# A nanobody interface on an Enterococcus DUF2969 protein

The surface this nanobody covers on its target, a DUF2969 family protein from Enterococcus, combines β-strands with an adjoining helix. One strand offers backbone hydrogen bonds along its edge, while nonpolar side chains from strands and helix form patches bordered by acidic residues.

Target sequence: MAKKNKDIQVQIQDAQKQVNGKTIEVIQLVIGKKIIGELIPDGKNFQIFVDGNSLGAAKSLDDGIEAVIRNWNLHD

Starting binder sequence: EVQLLESGGGEVQPGGSLRLSCAASGFTVSTSLMSWYRQAPGKQREWVSTIFGDLYTKYAESVKGRFTISRDNAKNTLYLQMSSLRAEDTAVYYCAKPLSLDISGGHWHRSEVYWGQGTLVTVKP

In silico complex, binder last:
Amino acid sequence: MAKKNKDIQVQIQDAQKQVNGKTIEVIQLVIGKKIIGELIPDGKNFQIFVDGNSLGAAKSLDDGIEAVIRNWNLHD
Amino acid sequence: EVQLLESGGGEVQPGGSLRLSCAASGFTVSTSLMSWYRQAPGKQREWVSTIFGDLYTKYAESVKGRFTISRDNAKNTLYLQMSSLRAEDTAVYYCAKPLSLDISGGHWHRSEVYWGQGTLVTVKP
């Protein structure tokens, strides 16, 4: 099987979601039409979600992105 | 169509203050992930600060405590309030809206970003 050489583009989408009647702001990372992870601001941190499951908190946006991409690489 | 127009740069003495503005069109600043970057002569563009929504602000260590990122929702405008300016703050300042990143070989980097044209800040020696 030929080795994959193509970069995979991830869209960064600013979104709003209703949770228990409250509007929250979410950063969605998307490949094609699939949301591969979500980052929700929580003070100075981001809470990380994949398929509705928490992966914990990240201390920065870049750390949150890294965690989502690491999860996608392990479970793709 | 997304457009970003920076203004407010100029010459300032060390210890001085400036407020940079970034007027945006084609999207809503108040709900968007946005950043300030800067590029000093002969150097690579570096991240300065990020804002997302009402809750998240973050700063590069070199500017923490001296710069404040903010926005005015009615004017759809992003700001960078700079104080205690130093010679090393001399740079062209850009506002930015990231759109995508690329994954290659297990690593990632931002790949598509809307940039403004930049506004020059000069802090005299």

Numbering is sequential along each chain and follows no antibody scheme. All structures and changes in binding described here are computational predictions, not measurements.

In the starting design, the binder's CDR3 loop pairs with the backbone of target I8, V10 and I12 and reaches across to the helix. CDR2 lies against target E25 to I27, P41 and F46, while CDR1 meets target D14, I27 and L61. Each variant is made from the running best and compared with it.

## The rim of CDR2

In a word, the prediction for L55→S is "better". The binder's leucine only grazes target P41 and G43, and serine keeps a light touch on G43. A small polar group plausibly suits this rim better than a poorly buried leucine, even though binder D54 loses a backbone hydrogen bond to target E25. The edit is carried forward.

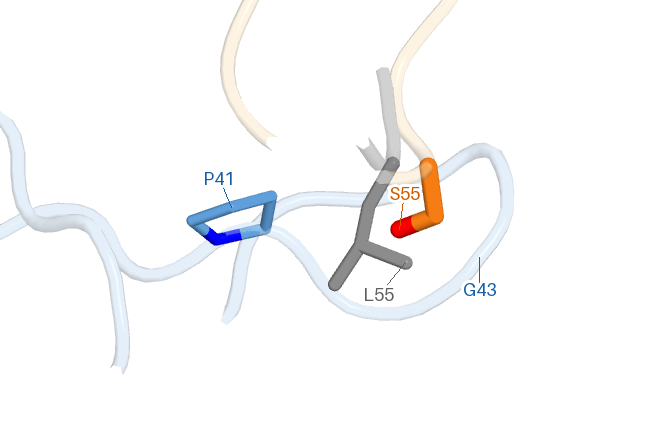
L55→S beside target P41 and G43, with the old side chain gray, the new one orange and target residues blue. Here and below, any dashes link polar atoms that lie close in one sampled model; a bond that most other predictions lack is treated as absent in the text.

## CDR3 between strand and helix

Following S100→G/L101→I, the complex is predicted to be less stable. Glycine gives up the serine's packing against target Q9. Isoleucine keeps the backbone bond and packing with target V10 but loses I12, I65 and I69. Either loss could matter, and the pair is set aside.

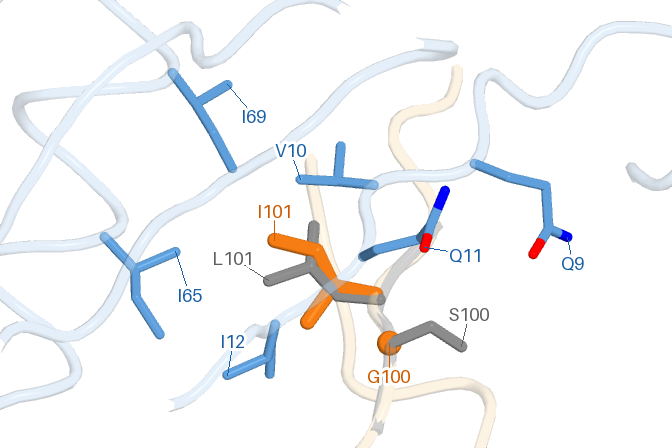
S100→G/L101→I with target Q9 to I12, I65 and I69.

Judged against the running best, the W108→N variant's predicted hold is far looser. Tryptophan lies against target D62, I65 and I69 and donates a hydrogen bond to E66. The variant cannot be placed reliably, but asparagine is presumably too small to cover this stretch of helix.

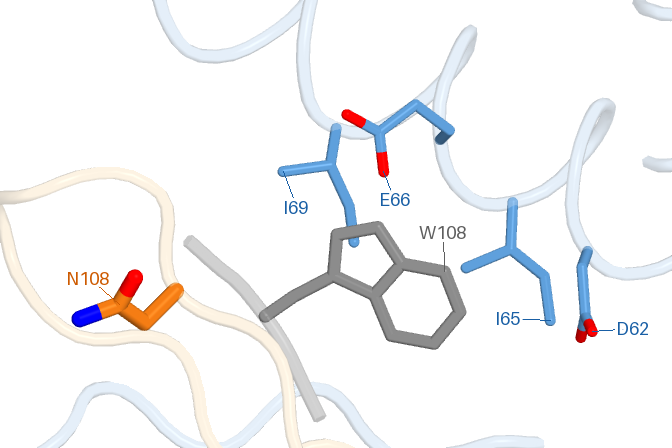
W108→N with target D62, I65, E66 and I69.

Consider L101→I alone, which leaves predicted binding about the same. Isoleucine retains target V10 and I69 while losing I12 and I65. This suggests that the earlier pair suffers from its glycine or from the combination. The running best keeps its leucine.

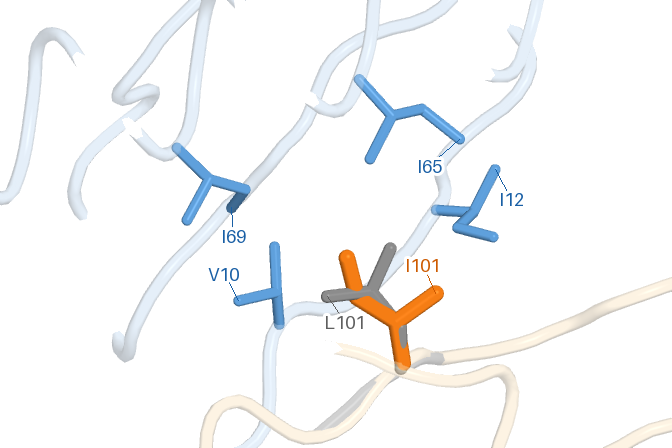
L101→I among target V10, I12, I65 and I69.

## CDR1 and CDR2 near the acidic strand residues

After S32→H/D54→R, the expected affinity is far lower. Binder S32 only brushes target D14, and binder D54 sits near the like charge of target E25. Arginine might seem a natural partner for that glutamate, yet no dependable complex emerges. The contacts do not explain the result, and neither edit can be singled out.

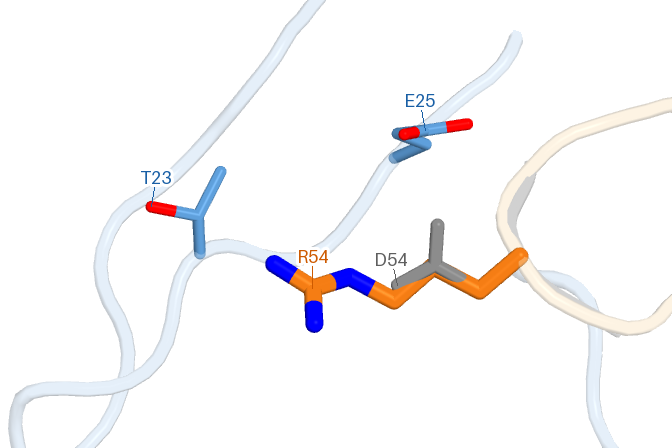
D54→R near target T23 and E25, with the variant laid onto the earlier design's pose.

## The helix face

Note that I103→R greatly weakens predicted affinity. Isoleucine nestles among target V10, I69 and W72 while its backbone pairs with I8. The variant's placement is uncertain, but a charged group in this nonpolar patch would probably shed its water with little in return.

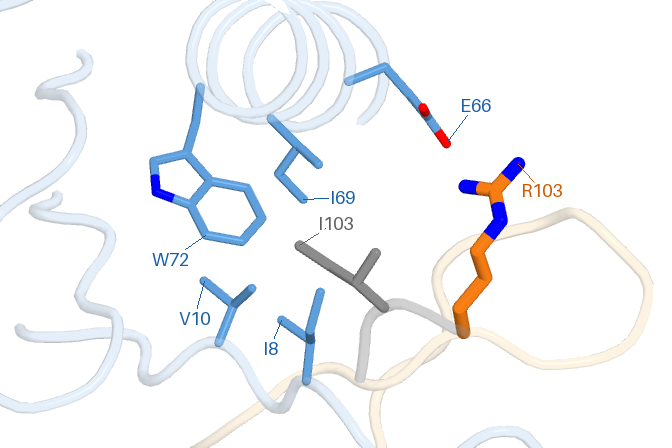
I103→R with target I8, V10, E66, I69 and W72.

Summed up briefly, the prediction for W108→K is "far worse". Lysine could in principle pair with target D62 or E66, but the model finds no convincing arrangement. A complementary charge apparently cannot replace a broad ring resting on target I65 and I69.

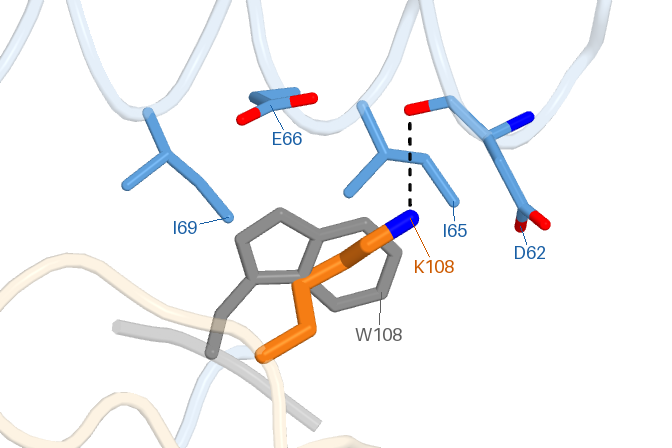
W108→K beside target D62, I65, E66 and I69.

## The sheet beneath CDR1 and CDR2

Following D54→Y, the modelled complex is much less stable, and its geometry is unresolved. Tyrosine removes the like charge near target E25, so relieving that repulsion is not enough. Both replacements tried at binder position 54 are bulky, which hints at limited room or a loop shape that depends on aspartate.

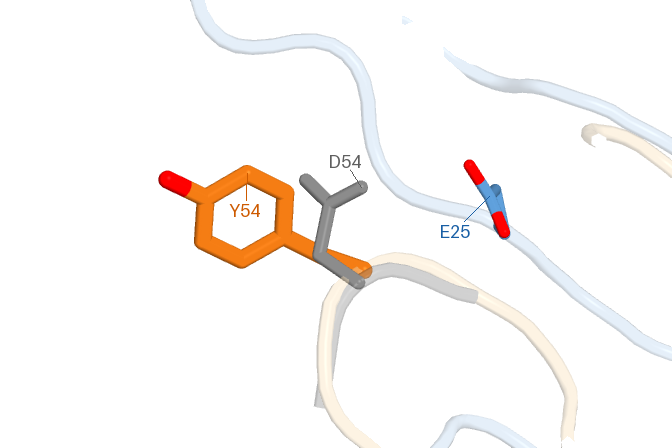
D54→Y near target E25, with the variant superimposed on the earlier design's pose.

Against the running best, F52→A/L99→S has a far looser predicted grip. Phenylalanine spans target D14, E25, V26, I27, P41 and F46, whereas alanine reaches only P41 and F46. Serine preserves the backbone bond to target I12, and binder D54 no longer lies close to target E25. The missing ring is the likelier cause, although the paired edits leave that unproven.

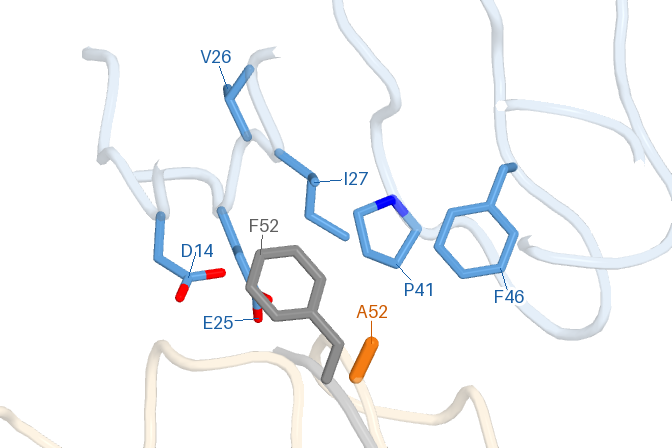
F52→A with target D14, E25 to I27, P41 and F46.

Take S32→T/L33→F, which is expected to worsen binding sharply. Binder L33 fits against target I27 and L61 and makes a backbone hydrogen bond to D14, while binder S32 makes little contact. Larger side chains may crowd this region, but with two edits and no trustworthy structure, the cause stays open.

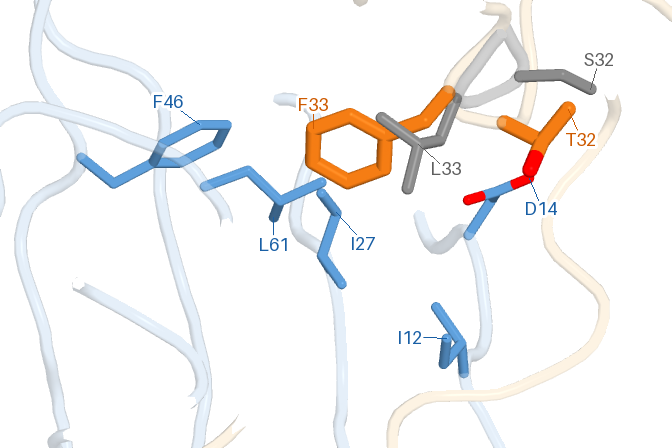
S32→T/L33→F laid onto the earlier design's pose, with target I12, D14, I27, F46 and L61.

## Along the strand edge

After D102→T, the predicted affinity is higher. Aspartate places a negative charge near target D7, whereas threonine rests against D7 and hydrogen bonds to target Q9. Trading repulsion for a neutral polar contact probably outweighs the loss of binder G53's backbone bond to target E25. The edit joins S55 in the running best.

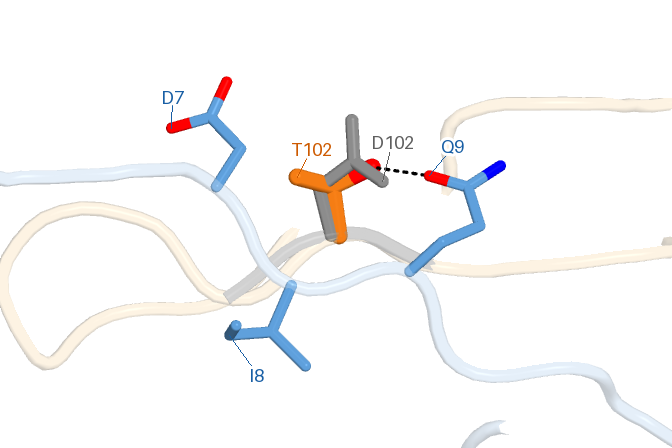
D102→T beside target D7, I8 and Q9.

Note that P98→L/L101→I improves computed affinity. Proline scarcely reaches target I12, while the new leucine packs against it. Binder I101 holds target V10, I12 and I69 but gives up I65. Since L101→I alone is neutral in an earlier background, the added packing at binder position 98 is the likelier source, though it is not tested separately. Both edits are carried forward.

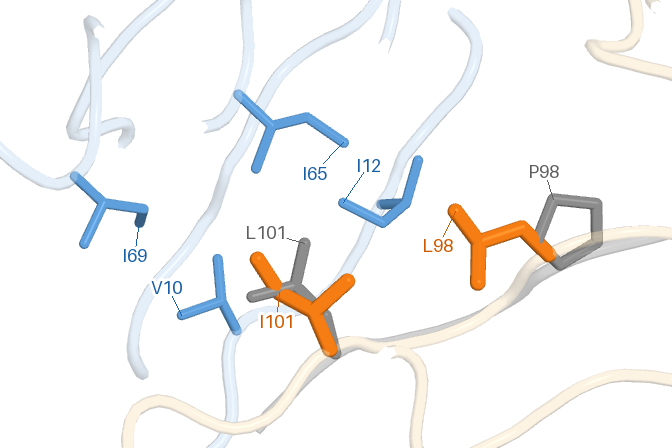
P98→L/L101→I with target V10, I12, I65 and I69.

## The margin of CDR1

One word for the predicted effect of T31→S is "neutral". Both side chains merely skim target D14, Q16 and E25, so threonine's extra methyl group seems to contribute little. The running best retains T31.

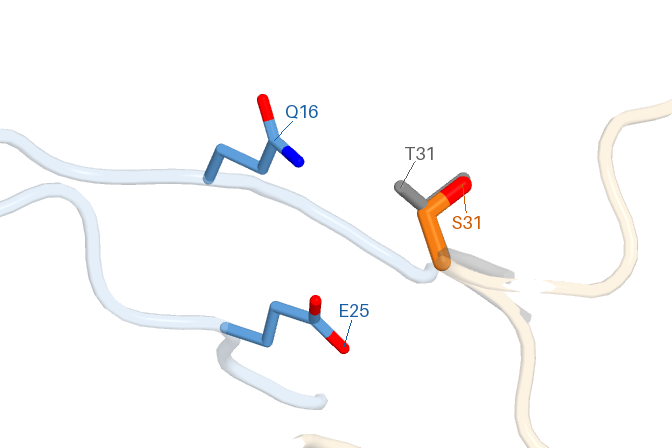
T31→S near target Q16 and E25.

## The aromatic contacts

Following W108→S, the complex is expected to be far less stable. In the running best, tryptophan covers target D62 and I65 and bonds to E66. Serine, like asparagine and lysine, yields no reliable binding geometry, consistent with a need for the large ring.

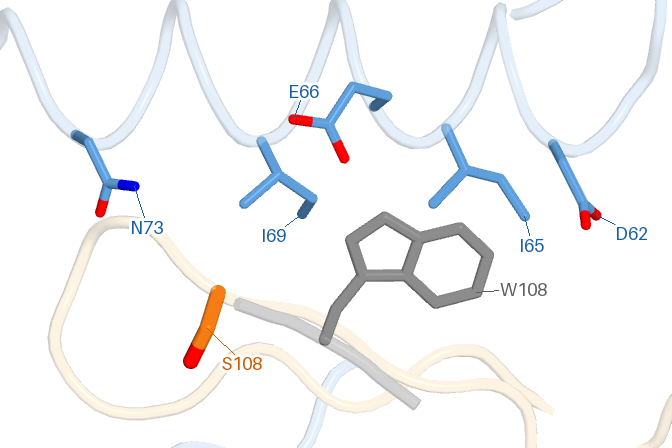
W108→S overlaid on the earlier design's pose, with target D62, I65, E66, I69 and N73.

Compared with the running best, the F52→V variant's modelled hold is much looser. Valine keeps target I27, P41 and F46 but loses E25 and V26. Binder Y56 also loses its bond to the backbone of target L61, and new packing between binder T31 and target Q16 does not compensate. This single edit suggests that the site needs phenylalanine's reach as well as its nonpolar character.

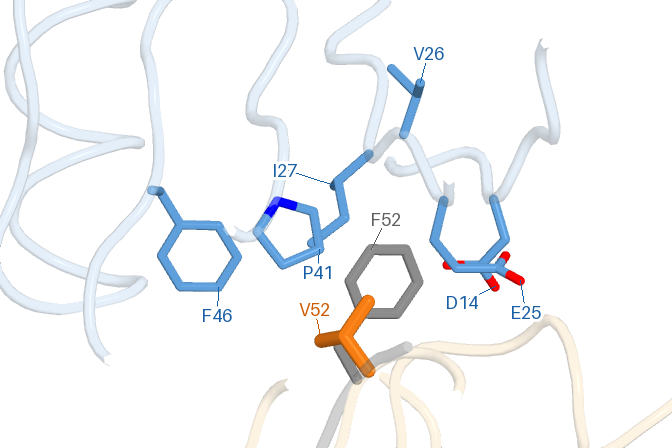
F52→V with target D14, E25 to I27, P41 and F46.

## CDR3 beside the strand's glutamines

Consider S100→G, which leaves expected binding roughly unchanged. Glycine loses the serine's hydrogen bond and packing with target Q9, but binder T102 takes up both, and binder I103 gains contact with target I8. This may explain why G100 with I101 is tolerated here but not in the earlier binder, which has D102 and P98. The running best keeps S100.

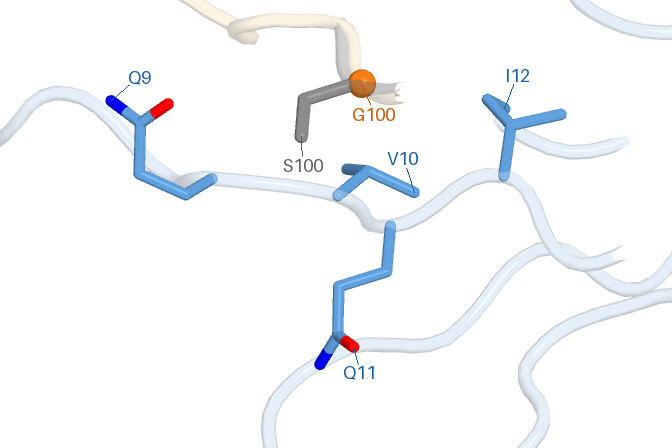
S100→G alongside target Q9, V10, Q11 and I12.

After L98→V/S100→Q, the computed affinity is far lower. The shorter valine hardly reaches target I12, while glutamine packs and hydrogen bonds with both Q9 and Q11 of the target. Extra polar contacts may not repay lost nonpolar packing, or glutamine may carry its own cost. Neither edit is kept.

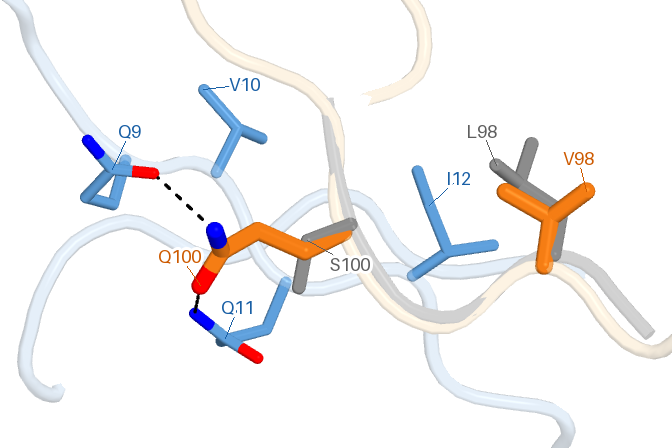
L98→V/S100→Q alongside target Q9, V10, Q11 and I12.

## The whole interface

The best design overall carries L55→S/P98→L/L101→I/D102→T. It is predicted to bind far better than the start, and its interface is modelled with confidence.

Final binder sequence: EVQLLESGGGEVQPGGSLRLSCAASGFTVSTSLMSWYRQAPGKQREWVSTIFGDSYTKYAESVKGRFTISRDNAKNTLYLQMSSLRAEDTAVYYCAKLLSITISGGHWHRSEVYWGQGTLVTVKP

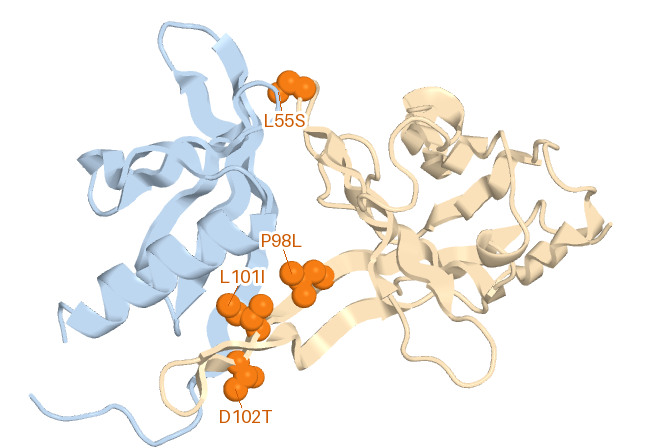
The final complex, with the target pale blue, the binder pale orange and side chains that differ from the start as orange spheres.

The predictions favor a binder whose CDR3 backbone, at positions 99, 101 and 103, pairs with target I12, V10 and I8. Single edits point most clearly to three binder side chains: aromatic F52 across the sheet, nonpolar I103 between strand and helix, and broad W108 on the helix. Leucine or isoleucine serves at binder position 101, and leucines at 33 and 98 appear suitable, on evidence from paired edits. Binder K97 and R110 form salt bridges with target D14 and D62, though no variant tests them.

At the rim, the predictions favor small, neutral polar residues: serine at binder position 55 and threonine at 102, in place of an acid beside target D7. They disfavor shrinking binder F52 or W108, putting a charge at position 103, and adding bulk at 54. Despite the target's acidic border, every variant that introduces lysine or arginine is predicted to bind far more weakly, so charge should not be bought at the expense of fit.